# Fitting a minibinder to a charged patch on a phosphatase

A protein surface rich in charged side chains poses a chemical problem: water already serves those groups well, so a binder must replace that water with suitable partners while finding nonpolar surface to bury. The site here, on D,D-heptose 1,7-bisphosphate phosphatase from Bacteroidota, mixes acidic, basic and hydrophobic residues across helices and loops.

Target sequence: MNKAVFFDRDGVINHDPGDYTYLLEEFTINDGIIPSLKKLYDNGFQLFIITNQGGIGKGIYTQQHVEAIHKYLIEKLRESDIELTEIYYCPHHSDVEKCLCRKPGSLLIEKAIARFNIDPKKSFMIGDKSRDVEASENAGIKGIRVELNSNIENIVDQIISDKWQ

Starting binder, a helical design of 76 residues: DRLERDYERILKALKAKRDELSPEVRALVAEFERRLEAYKASRSIEDKQATFLAEDRLERRLKEENPELKREIFRR

Computed backbone of the complex, before any changes:
Amino acid sequence: MNKAVFFDRDGVINHDPGDYTYLLEEFTINDGIIPSLKKLYDNGFQLFIITNQGGIGKGIYTQQHVEAIHKYLIEKLRESDIELTEIYYCPHHSDVEKCLCRKPGSLLIEKAIARFNIDPKKSFMIGDKSRDVEASENAGIKGIRVELNSNIENIVDQIISDKWQ
Amino acid sequence: DRLERDYERILKALKAKRDELSPEVRALVAEFERRLEAYKASRSIEDKQATFLAEDRLERRLKEENPELKREIFRR
């Protein structure tokens, strides 16, 4: 079974200014993310993004906006020899409808575990909200809560050296 | 079981739209149904994971062939 790190997108991978990020010119990768992902990738971790994109459900932006950002992110990371395994997103907002895929629901993480033969005991979730930790722990994966837009290199070093927790 | 109810809804919607599905997608629907029925009977972790895998394969193939229909049925 494979080891993995799952990431929230907004506020972890990319800068979260406190508003919706759906345009390419507004999408900025946070400091320390590229070297963090490179270290994890080089140490045999599969890399996932699990993101709530509730602006789709509220009619603020479209799935095409989200997929264009994700295509850009995948290509940008490939420039540093980093291959993301998969990006999952939930298009729903709880103000509009119920669903199983919006965090703290664990559906998208559980689909990744099944599809990619992930070992939950060797895997981690990094997110800036309690819903990220809850979603990952409902799937049997340790959740790590970080501060919004923080540099996560120290946490990644702890994961790689088997010193987290 | 919210997962079971949602998967049964998706399966019913796929069956109602059978004529809009390719032979390849129809085969994936049949596998999804078989795995869901096995999970409903056993409630095992293994059958749950097999059902997630079957649903994921189906969803991905349908998105490639007909993204509008995928959004309509899966609501994502």

All structures and binding effects described here are computed, not measured. Each variant is made from the best design so far and compared with it, and its replacements are carried forward only where stated.

## R2L and E59R

Binder R2, in helix 1, touches target L100 and hydrogen-bonds to the backbone of C99, while binder E59, in helix 3, pairs with target K111. What do leucine and arginine do in their places?

Prediction: Binding is expected to diminish sharply. No reliable complex emerges. Arginine would face K111 with a like charge, though either replacement could be responsible.

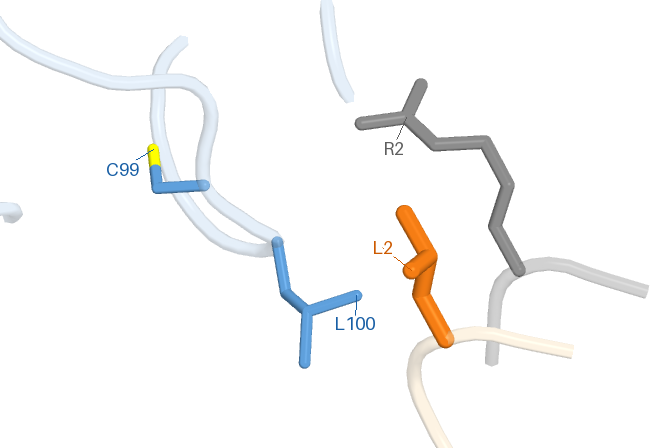
R2L beside target C99 and L100, with the old side chain gray, the new one orange and target residues blue. Dashes in these pictures mark polar contacts in a single prediction; the discussion ignores those that don't recur across predictions.

## K17R

Binder K17, in helix 1, has no consistent contact with the target. Does exchanging it for arginine matter?

Prediction: The effect is strongly negative, and the binder's placement becomes uncertain. The charge is preserved, and the contacts offer no explanation.

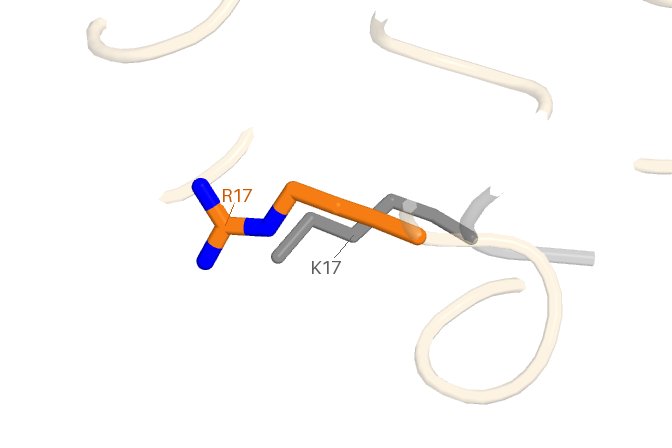
K17R, with no target residue near enough to draw.

## K48E and E55K

In binder helix 3, K48 forms a salt bridge with target E110, and E55 with target K111. What follows from reversing both charges?

Prediction: The pair is highly deleterious, leaving no trustworthy binding arrangement. Both attractions would become repulsions in the original geometry, a plausible cause.

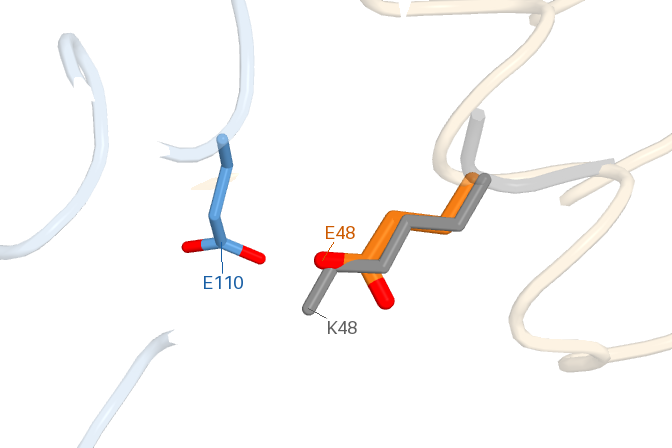
K48E and target E110.

## L3I and R71Y

Binder L3, in helix 1, only grazes target L100 and L107, and binder R71, in helix 4, rests against target Q63. How do isoleucine and tyrosine compare?

Prediction: They boost binding, and both are carried forward. The binder shifts, bringing I3 against target E110. Y71 lies against target G57, P91, H92 and E97, hydrogen-bonding to E97 and, through a backbone contact, to H92. Binder R2 leaves the target loop for S106 and E110. A flat ring with a polar tip seems suited to its new surroundings, but the gain belongs to the pair.

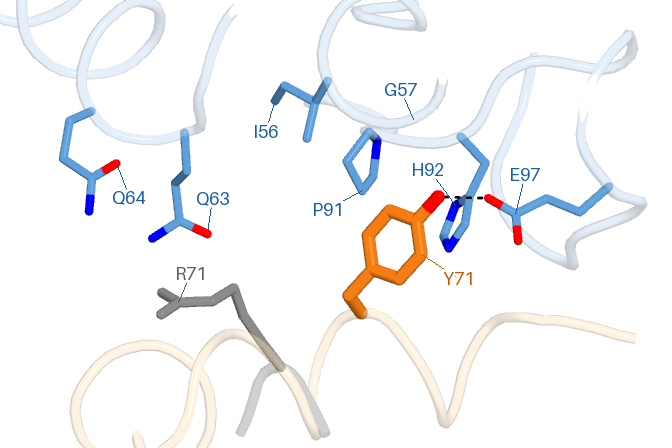
R71Y among target residues including G57, Q63, P91, H92 and E97.

## R2L

Binder R2 now hydrogen-bonds to target S106 and forms a salt bridge with E110. What does leucine do here on its own?

Prediction: The effect is negative. L2 settles on target L100 and the binder shifts, separating its I3 from target E110 and its Y71 from target G57. Leucine cannot make arginine's polar bonds and may draw the helix toward a less favorable position.

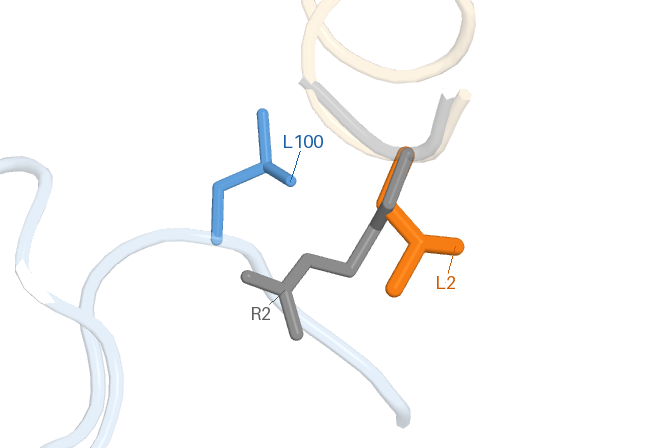
R2L and target L100.

## R9N and L53M

Binder R9, in helix 1, leans on target L100, and binder L53, in helix 3, on target R115. Can asparagine and methionine fill these roles?

Prediction: Binding is expected to diminish greatly. N9 has no lasting contact, M53 only brushes target A114 and R115, and the binder moves, taking R2 and I3 off target E110. Lost packing at either position could contribute.

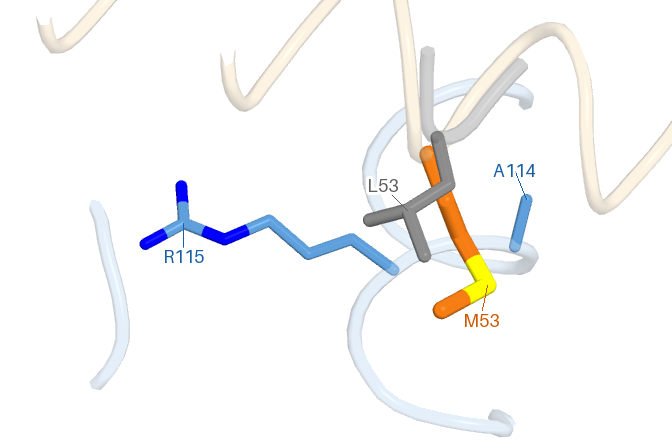
L53M near target A114 and R115.

## F52V and R75K

Binder F52, in helix 3, contacts target K111 and A114. Binder R75, in the terminal loop, makes a salt bridge with target E97. What happens with valine and lysine?

Prediction: The effect is strongly positive, and both replacements join the best design so far. V52 sits against target K111 and R115, while K75 keeps the bridge to E97. Binder Q49 now reaches target R115 and hydrogen-bonds to its backbone. The smaller valine may let helix 3 sit closer, although its share cannot be separated from lysine's.

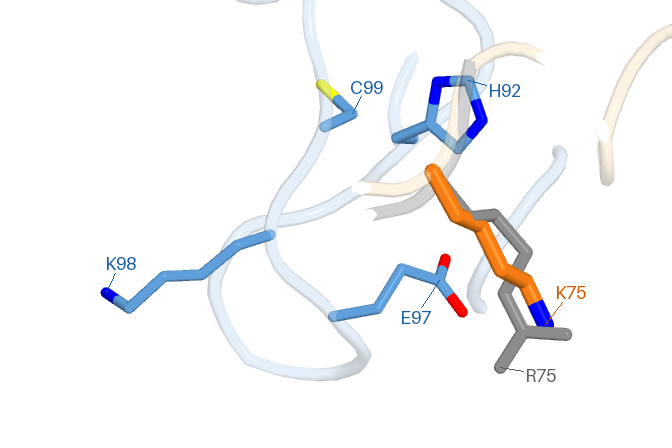
R75K beside target H92, E97, K98 and C99.

## F32Y

Binder F32, in helix 2, makes no regular contact with the target. What does adding a hydroxyl group do?

Prediction: It is beneficial, and Y32 is carried forward. The tyrosine also stays off the interface, but binder Y7 gains contact with target K111. A subtle adjustment of the helical bundle is possible; direct contacts do not explain the gain.

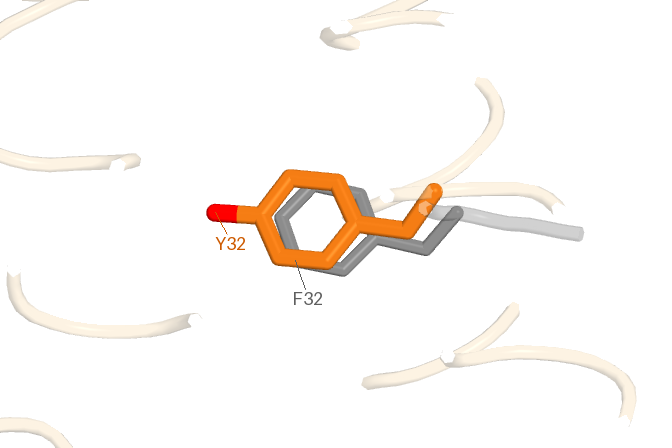
F32Y, with no target residue close enough to show.

## V52L

Binder V52 nestles among target K111, A114 and R115. How does the longer leucine fare?

Prediction: It greatly diminishes binding. L52 contacts target E110 and A114 instead, and helix 1 loses packing, including binder I3 against target K111. The extra length probably disturbs the seating of both helices.

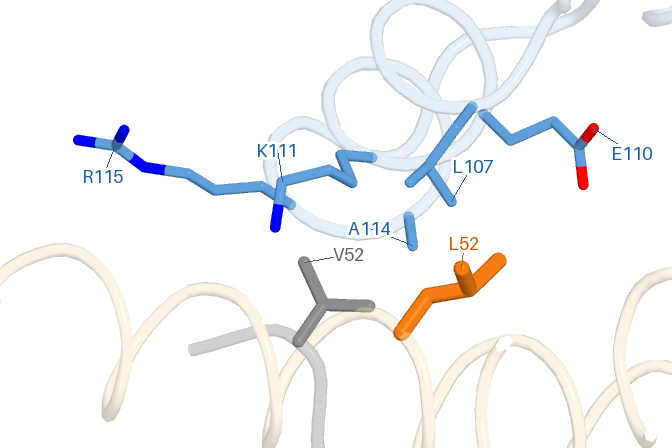
V52L with target L107, E110, K111, A114 and R115.

## I3G and K48R

Binder I3 lies against target E110 and K111, and binder K48 against target A114. What comes of glycine and arginine here?

Prediction: The effect is large and negative. R48 gains a salt bridge to target E110, but G3 loses contact, and binder D6 and Y7 leave target L107 and K111. Glycine removes packing surface and tends to loosen helices, which may outweigh the new bridge.

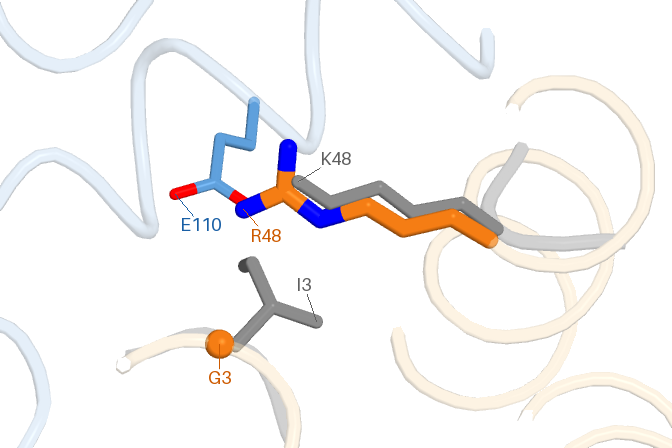
I3G and K48R with target E110.

## E55S and Y71L

Binder E55 pairs with target K111, while binder Y71 spans target G57, P91, H92 and E97. Can serine and leucine substitute?

Prediction: Together they are strongly deleterious. S55 hardly reaches K111. L71 retains P91 and H92 but loses G57 and the hydrogen bond to E97. The missing charge, the missing ring and hydroxyl, or both may be the cause.

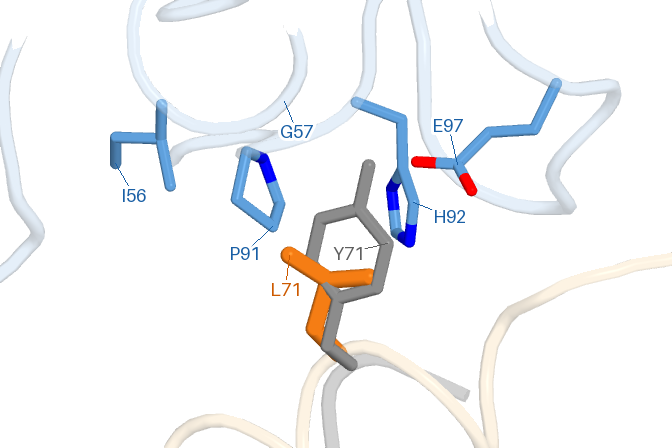
Y71L beside target I56, G57, P91, H92 and E97.

## V52W

Binder V52 again starts between target K111, A114 and R115. What does tryptophan's broad ring do there?

Prediction: Binding is expected to diminish steeply, and no dependable complex is found. Taken with leucine, this suggests little room beyond valine.

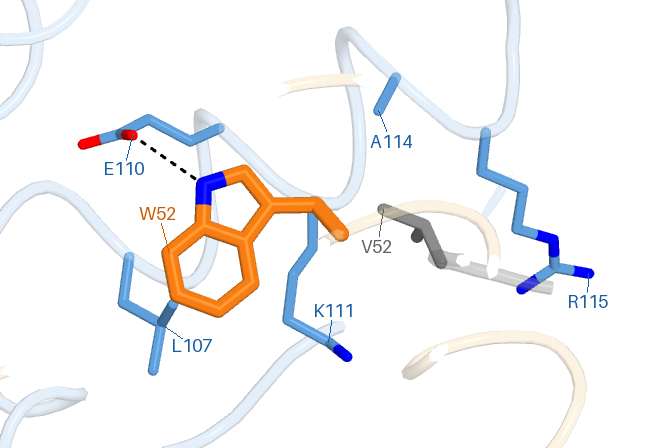
V52W with target L107, E110, K111, A114 and R115.

## I3V and D56N

Binder I3 touches target E110 and K111. Binder D56, in helix 3, bridges to target R115 but also lies near the like-charged E86. How do valine and asparagine perform?

Prediction: The effect is strongly negative, with the binding geometry unresolved. Asparagine would relieve repulsion but sacrifice the salt bridge, and valine offers less packing surface. Either loss might matter.

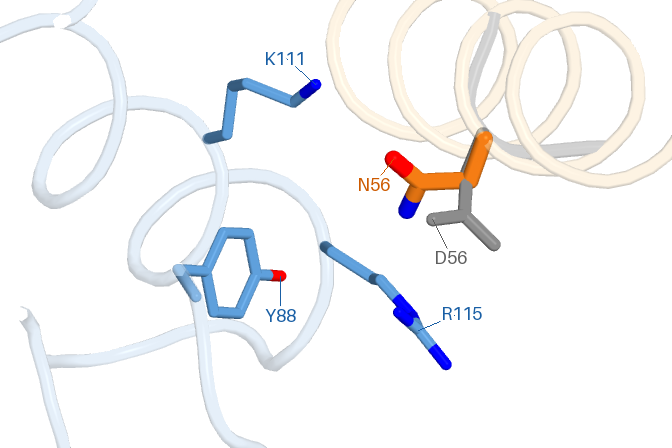
D56N near target Y88, K111 and R115.

## I3Y and D6N

In binder helix 1, I3 meets target E110 and K111, and D6 meets target L100 and L107. What follows from tyrosine and asparagine?

Prediction: The combination is highly deleterious. The binder shifts, Y3 moves to target L100, and N6 keeps only L100. Binder Y7 and I10 lose their packing as well. The ring may be too bulky for isoleucine's place, though D6N could also contribute.

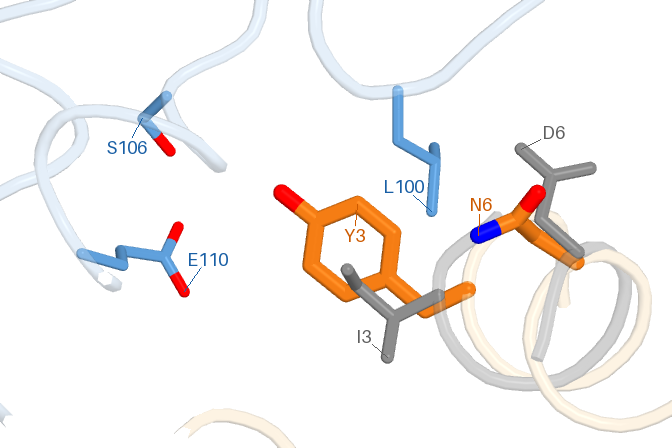
I3Y and D6N with target L100, S106 and E110.

## E59Q and R60Y

In binder helix 3, E59 pairs with target K111, and R60 pairs with target E86 while lying near the like-charged R115. What if both become uncharged?

Prediction: Binding diminishes markedly in the model, which cannot place the binder with confidence. Losing the salt bridges probably costs more than relieving the repulsion returns.

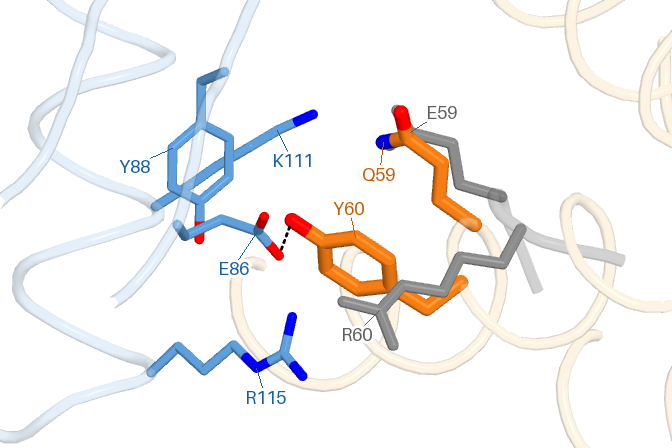
E59Q and R60Y near target E86, Y88, K111 and R115.

## L53A and Y71R

Binder L53 rests on target R115, and binder Y71 on target G57, P91, H92 and E97. What do alanine and a return to arginine bring?

Prediction: The effect is strongly negative, and the binder docks differently. A53 just skims target A114, while R71 hydrogen-bonds to target Q63 and gives up tyrosine's contacts. Reduced packing at either position may unseat the binder.

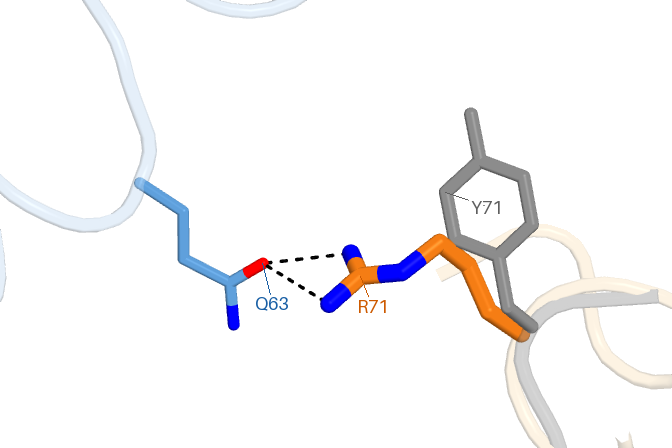
Y71R and target Q63.

## R2G

In the best design so far, binder R2 simply lies against target E110. What happens without its side chain?

Prediction: The replacement is neutral and is not kept. G2 makes only slight contact with E110. Arginine apparently adds little at this stage, and glycine, unlike the earlier leucine, has no hydrophobic side chain to draw the helix toward target L100.

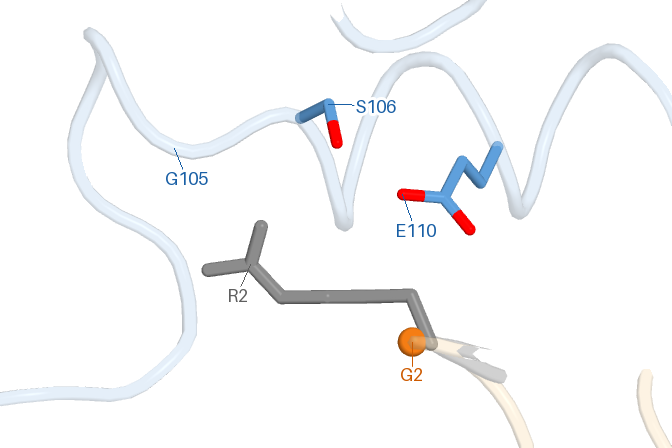
R2G near target G105, S106 and E110.

## D56Y and Y71L

Binder D56 pairs with target R115, and binder Y71 both packs and hydrogen-bonds around target H92 and E97. How do tyrosine at 56 and leucine at 71 fare?

Prediction: They are strongly deleterious, and no credible complex results. The variant removes a charge partner for R115 and the hydroxyl available to E97, and either loss could be responsible.

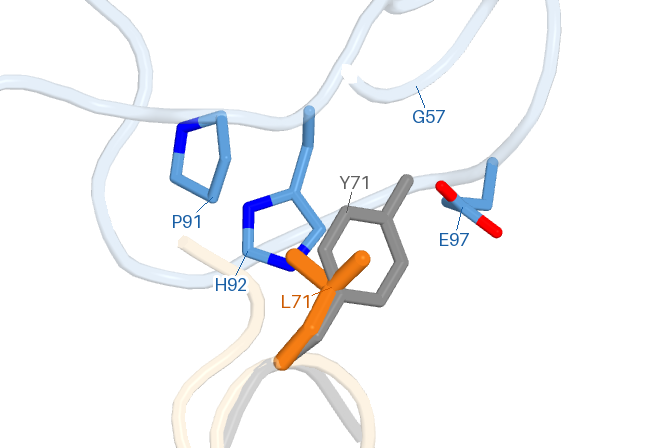
Y71L near target G57, P91, H92 and E97.

## What this target wants from a binder

The best design overall carries L3I, F32Y, F52V, R71Y and R75K. Its interface is modelled with confidence, and it is predicted to bind far better than the starting design.

Final sequence: DRIERDYERILKALKAKRDELSPEVRALVAEYERRLEAYKASRSIEDKQATVLAEDRLERRLKEENPELKYEIFKR

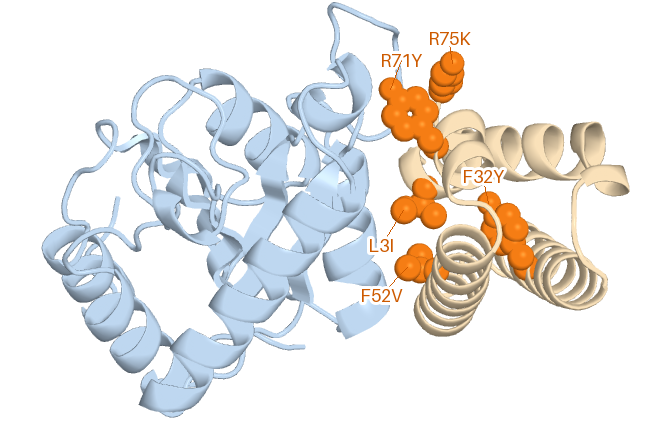
The final complex, with the target pale blue, the binder pale orange and side chains that differ from the start as orange spheres.

The predictions favor compact hydrophobic side chains against the target helix bearing E110, K111, A114 and R115. The clearest case is valine at binder position 52, where leucine and tryptophan each fare much worse. Isoleucine at 3 and leucine at 53 also appear suitable, though they are only ever changed alongside other positions.

Around that packing, the models favor complementary charges: binder E55 and E59 for target K111, binder D56 for target R115, and binder R60 for target E86. Variants that neutralize or reverse these charges all fare poorly, always with a second replacement present.

On the target's loops, the favored design places binder Y71 against P91 and H92, with both its hydroxyl and binder K75 engaging E97. Binder F74 and R76 form backbone hydrogen bonds with target L100 and K98, and binder D6 and I10 cover L100.

The predictions argue against extra bulk at binder position 52, leucine at 2, and giving up the tyrosine at 71 or the charges of helix 3. Positions away from the interface also deserve care, since F32Y is predicted to be beneficial and K17R strongly deleterious for reasons the contacts do not reveal.